The target was large ribosomal subunit protein uL23 from Thermoprotei.

Target sequence: MSVIRRFVLTEKALMLAEKENKITIIVDRSATKGVIKEQVEKLYGVKVEKVNTLITSRGEKKAIVKLAKENNAFDLLSRLGLL

Starting binder sequence: SPILDAIENYLEPLGEELEDELEAKIKALGIPAKKIDVEFSILSETEIRIKLSYVVNGVDYEMIALLTPAGAKVQGQAKIDEFLAQ

Predicted structure:
Amino acid sequence: MSVIRRFVLTEKALMLAEKENKITIIVDRSATKGVIKEQVEKLYGVKVEKVNTLITSRGEKKAIVKLAKENNAFDLLSRLGLL
Amino acid sequence: SPILDAIENYLEPLGEELEDELEAKIKALGIPAKKIDVEFSILSETEIRIKLSYVVNGVDYEMIALLTPAGAKVQGQAKIDEFLAQ
């Protein structure tokens, strides 16, 4: 079972993908940054440089995932049909 | 809540910025800390929890700060039960 619940596709999230090579996802609250990195790399065929998380006021864990330079976050979202 | 949304938007980049700043300062001090992690929890419009985690020589450390209008309170090496009760 994947810890990734959904992609966040707000205007800000899309700007982060285009300008900073980051995707924004909602994950299981119990998911660690290491598990998030592993699952993003495995499920989407990319390399992850860094993961940051915060707990929103709704109690959800939001992960900001920076992809390695050889991967493009905006292209990934396009391949997944999310644009 | 527009206020909660604004807080979330403000905090999103701040965790990475604080992690980077802490990593640079700790390295400059010669302290062998690894896996430096900052996580914000937005508890309400007036209450933000900050969790700082790191590893030194294979030992896990955790500091928790609770920010309220009354000020900040900081705890190092908090017990799991006490942490989960917040």
């Amino acid at each position: 079972m994947s810890v990734i619940r959904r992609f966040v596709l707000t205007e800000k999230a899309l700007m982060l993908a285009e300008k900073e090579n980051k995707i924004t996802i909602i994950v299981d609250r119990s998911a660690t940054k290491g598990v998030i990195k592993e699952q993003v790399e495995k499920l989407y065929g990319v390399k992850v440089e860094k993961v940051n998380t915060l707990i929103t006021s709704r109690g959800e864990k939001k992960a900001i995932v920076k992809l390695a330079k050889e991967n493009n976050a905006f292209d990934l979202l396009s391949r997944l049909g999310l644009l | 809540s527009p206020i909660l949304d604004a807080i979330e938007n403000y905090l999103e980049p701040l965790g990475e910025e604080l992690e980077d700043e802490l990593e640079a300062k700790i390295k400059a001090l010669g302290i062998p800390a690894k896996k430096i992690d900052v996580e914000f929890s937005i508890l309400s419009e007036t209450e933000i929890r900050i969790k700082l985690s790191y590893v030194v020589n294979g030992v896990d450390y955790e500091m928790i700060a609770l920010l309220t209008p009354a000020g900040a309170k900081v705890q190092g090496q908090a017990k799991i039960d006490e942490f989960l009760a917040q």

All structures and binding changes reported here were computational predictions, not observations.

Trial 1 introduced Glu8Pro/Asn9Gln/Asp37Ser into the starting design, and predicted binding fell sharply. In the binder's first helix, Glu8 had lain against target Thr56 and formed a salt bridge with Lys62, while Asn9 made a backbone hydrogen bond to target Lys12. Asp37, on the first strand, had paired with target Lys33. The variant could not be placed reliably, perhaps because it lacked these acids and carried a helix-breaking proline.

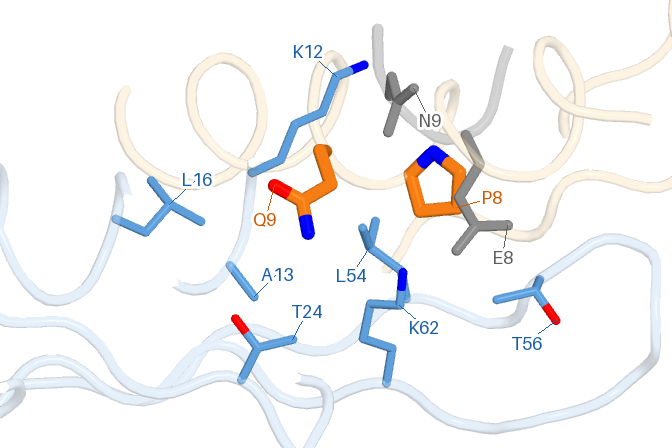
Glu8Pro and Asn9Gln near target Lys12, Thr56 and Lys62, with old side chains gray, new ones orange and target residues blue. Dashes in these pictures mark polar contacts in a single prediction; the text counts only contacts that most of the models share.

In trial 2, the Asn9Tyr/Pro13Tyr variant probably bound much less strongly, according to the prediction. Both tyrosines packed against target Lys12, which Pro13 had only grazed, and Tyr13 also reached target Met15. However, the hydrogen bond at position 9 disappeared, as did the salt bridge from binder Glu19 to target Lys50. The added aromatic packing apparently could not make up for these polar contacts.

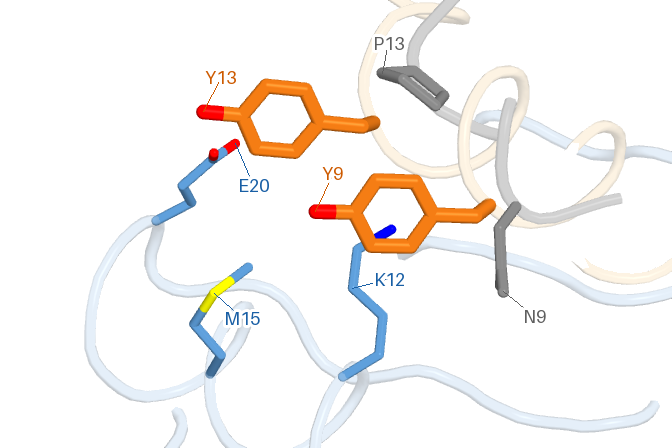
Pro13Tyr and Asn9Tyr beside target Lys12, Met15 and Glu20.

Relative to the best design so far, Asn9Trp/Glu19Arg/Ser41Arg (trial 3) greatly weakened the predicted association. Trp9 retained the backbone hydrogen bond to target Lys12. Glu19, in the first helix, had bridged target Lys33 and Lys50 and hydrogen-bonded to Asn52, whereas Arg19 scarcely reached Lys50. Arg41, on the first strand, still rested on target Ile55 but approached target Arg29. Repulsion between positive charges plausibly contributed.

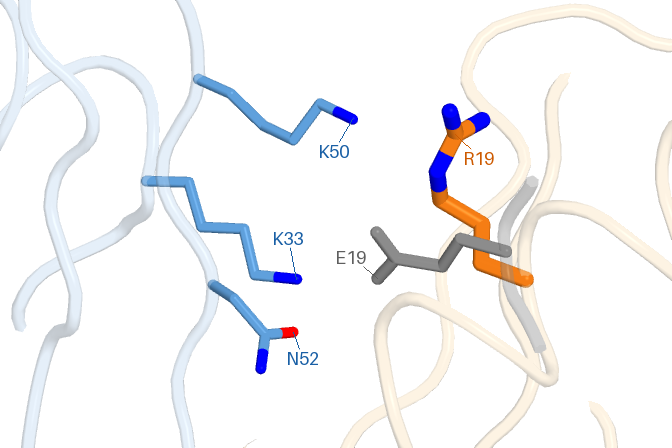
Glu19Arg with target Lys33, Lys50 and Asn52.

It seemed from the prediction that Leu4Tyr/Glu8Val/Glu16Met (trial 4) was highly unfavorable to binding. Leu4 had packed against Ser57 in a target loop, and Glu16 had paired with target Lys22 while lying against Lys50 and Asn52. No dependable complex emerged. Neither valine nor methionine can form a salt bridge, so the first helix may have lost too much attraction to the target's lysines.

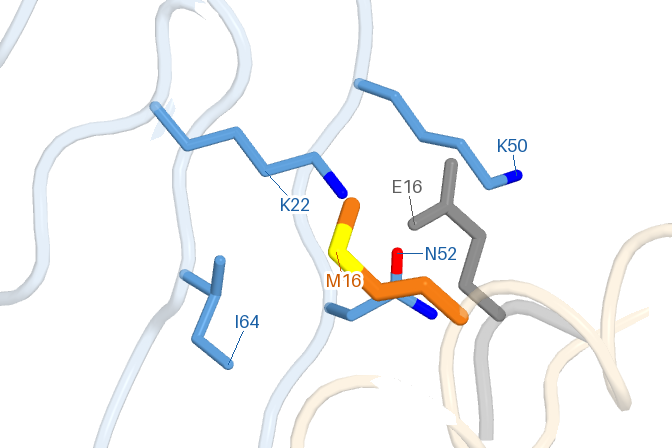
Glu16Met among target Lys22, Lys50, Asn52 and Ile64.

In trial 5, predicted engagement of the target by the Glu16Lys/Asp20Pro variant waned markedly. Lys16 set a positive charge beside target Lys22, and Pro20 gave up the salt bridge from Asp20 to target Lys50. Neighboring binder Glu19 also lost its bonds to target Lys50 and Asn52. Proline lacks the amide hydrogen needed within a helix and may have distorted this segment, but its effect could not be separated from the charge reversal.

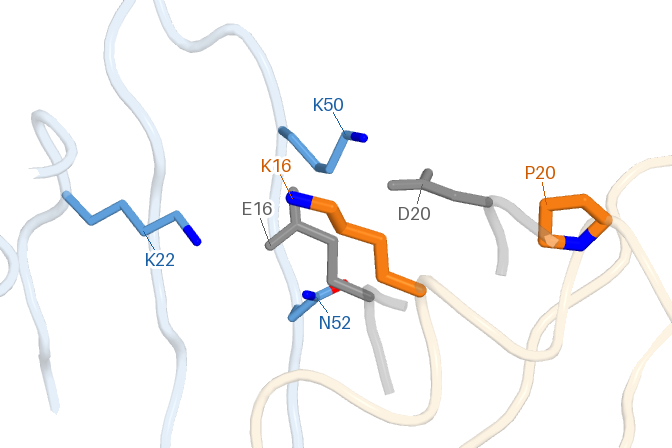
Glu16Lys and Asp20Pro facing target Lys22, Lys50 and Asn52.

Trial 6 modeled Glu12Arg/Asp20Thr/Ile42His, which appeared to impair binding severely. Binder Glu12 had bridged target Lys12 and Lys62 and packed against Leu54. Ile42, on the first strand, had contacted target Ser57 and shared a backbone hydrogen bond with Ile55. The variant's position on the target was uncertain. An arginine between lysines would be expected to repel them, and Thr20 could not reproduce the salt bridge of Asp20.

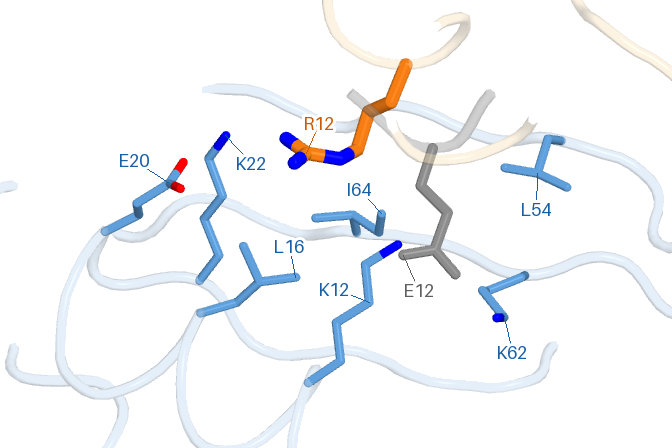
Glu12Arg near target Lys12, Leu54 and Lys62.

For Glu8Trp/Glu16Arg/Phe40Leu (trial 7), the predicted direction of binding was steeply downward, and no binding mode was established. The acids that had paired with target Lys62 and Lys22 gave way to a bulky aromatic and a base. Phe40, on the first strand, had bonded backbone to backbone with target Ile55. Leucine could in principle do the same, although it would fill the surrounding space differently.

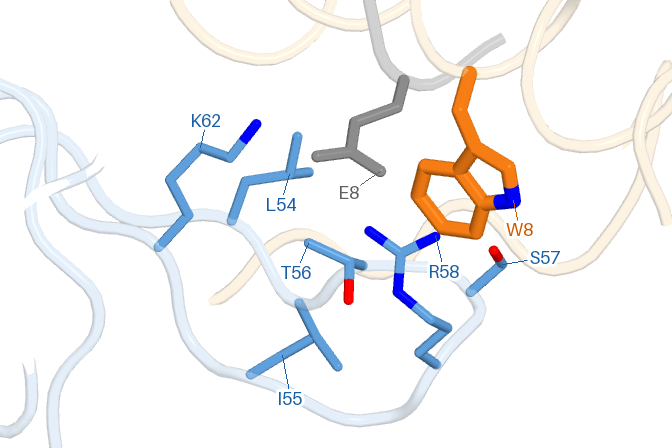
Glu8Trp near target Leu54, Thr56 and Lys62.

The Glu19Ala/Glu39Arg/Ser41Lys variant of trial 8 was predicted to bind far less strongly. Glu39, on the first strand, had formed a salt bridge with target Lys61, hydrogen-bonded to Thr53 and packed against Ile55. The modeled complex was unreliable, possibly because the strand now presented positive charges toward target Lys61 and Arg29, while Ala19 offered nothing polar to target Lys33 or Lys50.

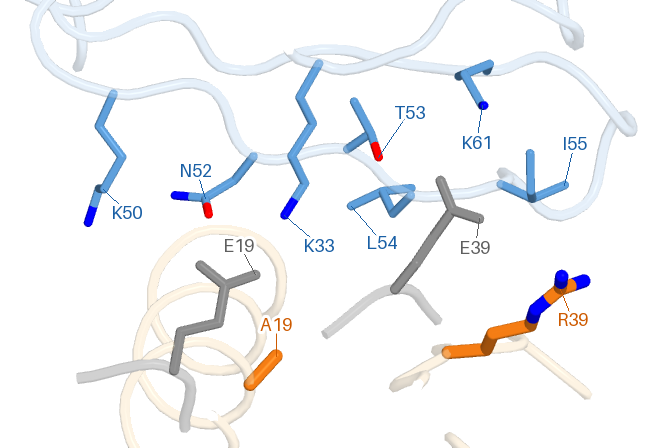
Glu39Arg and Glu19Ala with target Lys33, Lys50, Thr53 and Lys61.

Compared with the best design so far, Asn9Ala/Phe40Leu (trial 9) weakened the computed association substantially. Both positions kept their backbone hydrogen bonds, to target Lys12 and Ile55 respectively. The losses lay elsewhere: binder Glu16 released target Lys22, and Glu19 and Glu39 lost their hydrogen bonds to target Asn52 and Thr53. The smaller side chains may have altered how the helix and strand were seated.

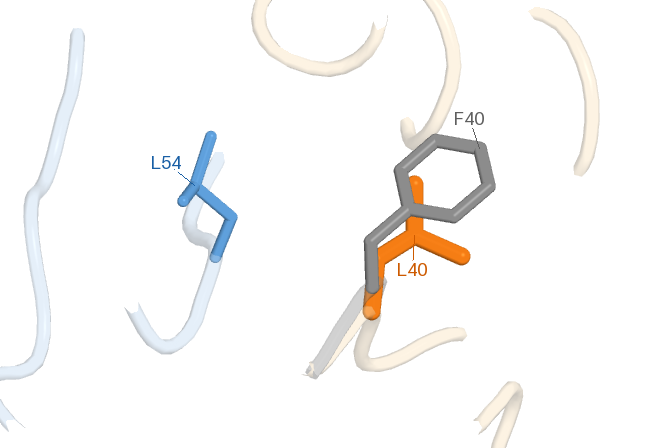
Phe40Leu beside target Leu54.

When placed in the best design so far, Glu8Ala/Glu19Gln (trial 10) seemed strongly unfavorable to predicted binding. Ala8 only brushed target Leu54, and Gln19 hardly reached target Lys33. Their former salt bridges were gone, and a new one between binder Glu16 and target Lys50 did not compensate. Because glutamine preserves roughly the shape of glutamate, the lost contacts at position 19 suggested a role for charge itself.

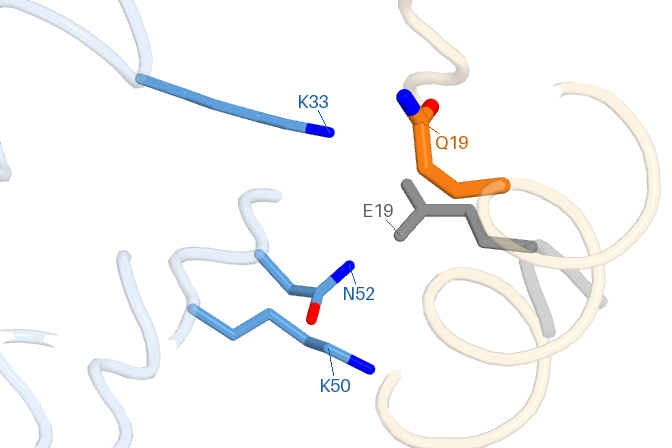
Glu19Gln near target Lys33, Lys50 and Asn52.

In trial 11, predicted engagement of the target by the Leu29Lys/Arg49Gln/Val56Ala variant intensified, and it became the best design so far. Binder positions 29 and 56 made no persistent target contact before or after. Arg49, on the second strand, had lain near target Arg29, so the neutral glutamine plausibly relieved repulsion, although it was not tested alone. Binder Ile36 gained a backbone hydrogen bond to target Lys33, and Glu16 took over from Glu19 in pairing with target Lys50. All three replacements were carried forward.

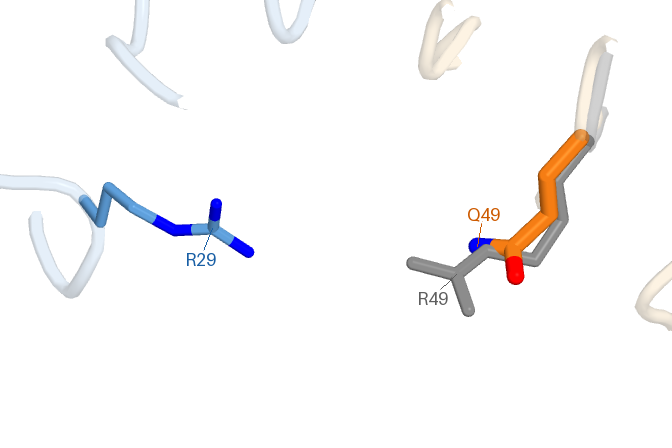
Arg49Gln near target Arg29.

Leu4Arg/Phe40Leu was modeled in trial 12 and appeared to impair binding greatly. Arg4 still packed against target Ser57, and Leu40 kept the backbone bond to target Ile55. Yet the recently gained bonds from binder Glu16 and Ile36 vanished, together with the hydrogen bond from Glu19 to target Asn52. As in trial 9, leucine at position 40 accompanied losses at a distance, hinting that phenylalanine supported the binder's shape.

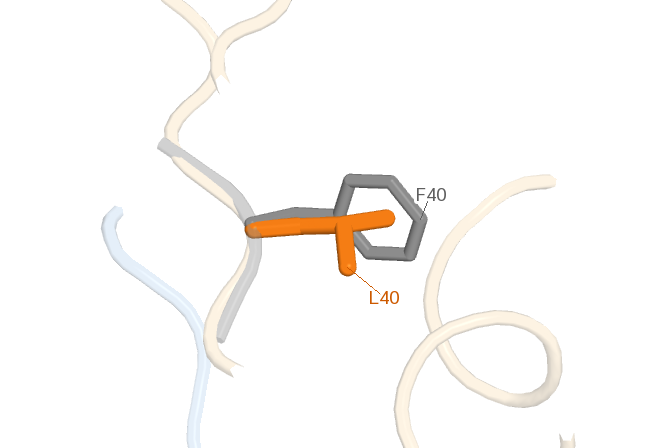
Phe40Leu, with no target residue close enough to be drawn.

With Gly15Gln/Ser41Glu (trial 13), predicted binding moved sharply downward. Gly15, in the first helix, had made no lasting contact, whereas Gln15 packed against target Asn52 and hydrogen-bonded to the Thr53 backbone. Glu41 stayed on target Ile55 and added a salt bridge to Arg29. Binder Glu19 regained target Lys50, but Glu16 lost its salt bridges and Asn9 its backbone hydrogen bond. A side chain in place of glycine may have displaced the helix.

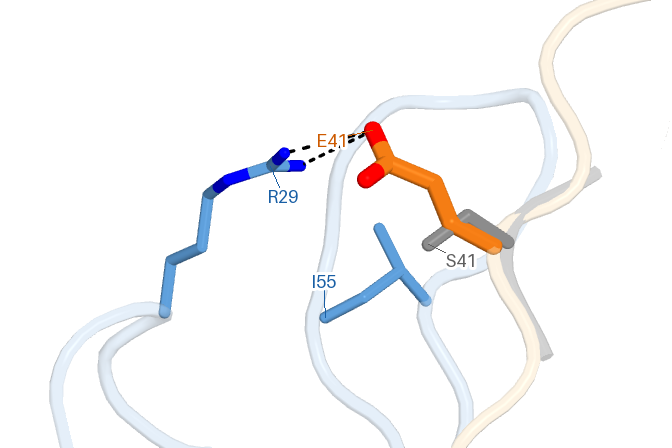
Ser41Glu with target Arg29 and Ile55.

In trial 14, the Glu8Trp/Asp20Lys/Ser41Leu variant probably bound much more weakly, as modeled, and it adopted no well-defined position on the target. Trp8 could not form the salt bridge to target Lys62, and Lys20 reversed a charge that had paired with target Lys50 in the starting design. These changes seemed likelier causes than Leu41, whose hydrophobic side chain should have suited target Ile55.

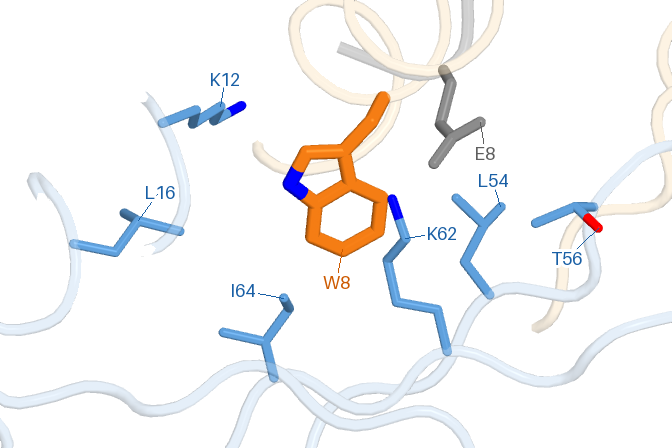
Glu8Trp near target Leu54, Thr56 and Lys62.

Relative to the best design so far, Lys35Asp/Val74Glu (trial 15) strengthened the predicted association, and both replacements were carried forward. Neither binder position 35, in a loop, nor position 74, in the second helix, contacted the target consistently before or after. Binder Glu39 merely lost some packing against target Leu54, so direct contacts did not explain the gain. A more negative binder may have been drawn more strongly to the lysine-rich site.

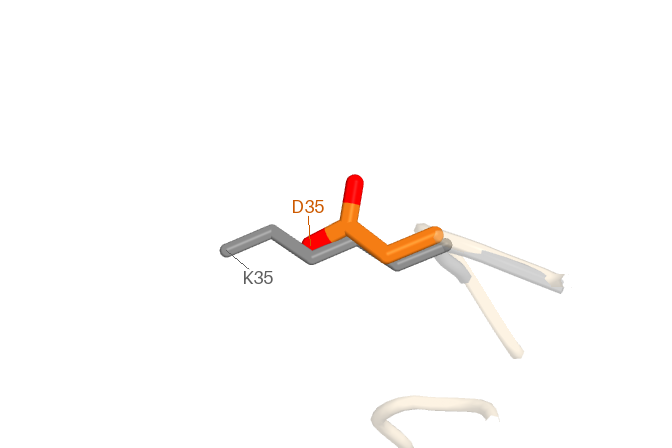
Lys35Asp, with no target residue close enough to be drawn.

Pro13Glu/Glu16Lys/Ser41Tyr (trial 16) seemed largely inconsequential for predicted binding and was not retained. Lys16 forfeited the salt bridges to target Lys22 and Lys50 but still packed against Asn52. Meanwhile, Glu13 formed a salt bridge with target Lys12, binder Glu19 paired with target Lys50, and Tyr41 lay against target Ile55 as serine had. Gains and losses may have balanced, indicating that an acid at position 16 was dispensable in this setting.

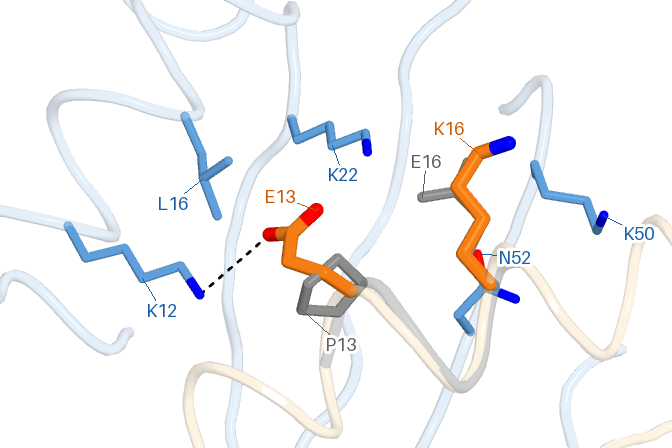
Glu16Lys and Pro13Glu with target Lys12, Lys22, Lys50 and Asn52.

The best design overall came from trial 15 and carried Leu29Lys/Lys35Asp/Arg49Gln/Val56Ala/Val74Glu. Its interface was modeled with confidence, and it was predicted to bind far better than the starting design.

Final binder sequence: SPILDAIENYLEPLGEELEDELEAKIKAKGIPAKDIDVEFSILSETEIQIKLSYVANGVDYEMIALLTPAGAKEQGQAKIDEFLAQ

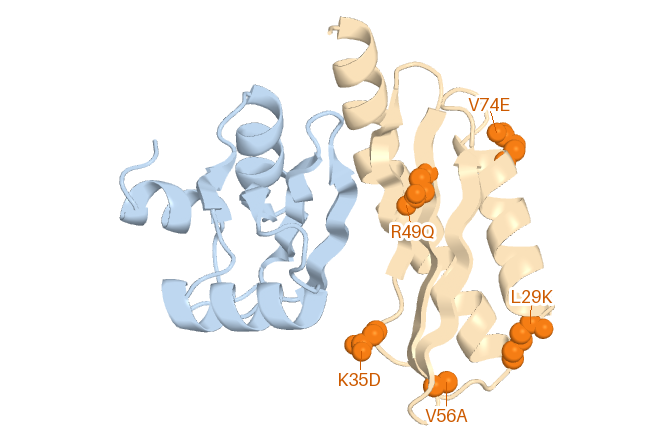
The final complex, with the target pale blue, the binder pale orange and side chains differing from the start shown as orange spheres.

The predictions favored an acidic binder face matched to the target's lysines: Glu8 and Glu12 for target Lys62, Glu12 also for Lys12, Glu19 and Asp37 for Lys33, and Glu39 for Lys61. Glu16 served target Lys22 and Lys50 but could be exchanged when other salt bridges formed. Binder Phe40 and Ile42 paired through their backbones with target Ile55, Leu4 and Ile42 packed against target Ser57, and Asn9 hydrogen-bonded to target Lys12. Position 41 contacted target Ile55 with either small or large side chains.

The favored designs kept these contact residues, removed the positive charge near target Arg29 and added negative charge outside the interface. The predictions argued against uncompensated loss of interface acids, new prolines in the first helix, leucine at position 40 and, more tentatively, replacement of Asn9 or Gly15. Because every trial combined replacements, these preferences remained inferences for any single position.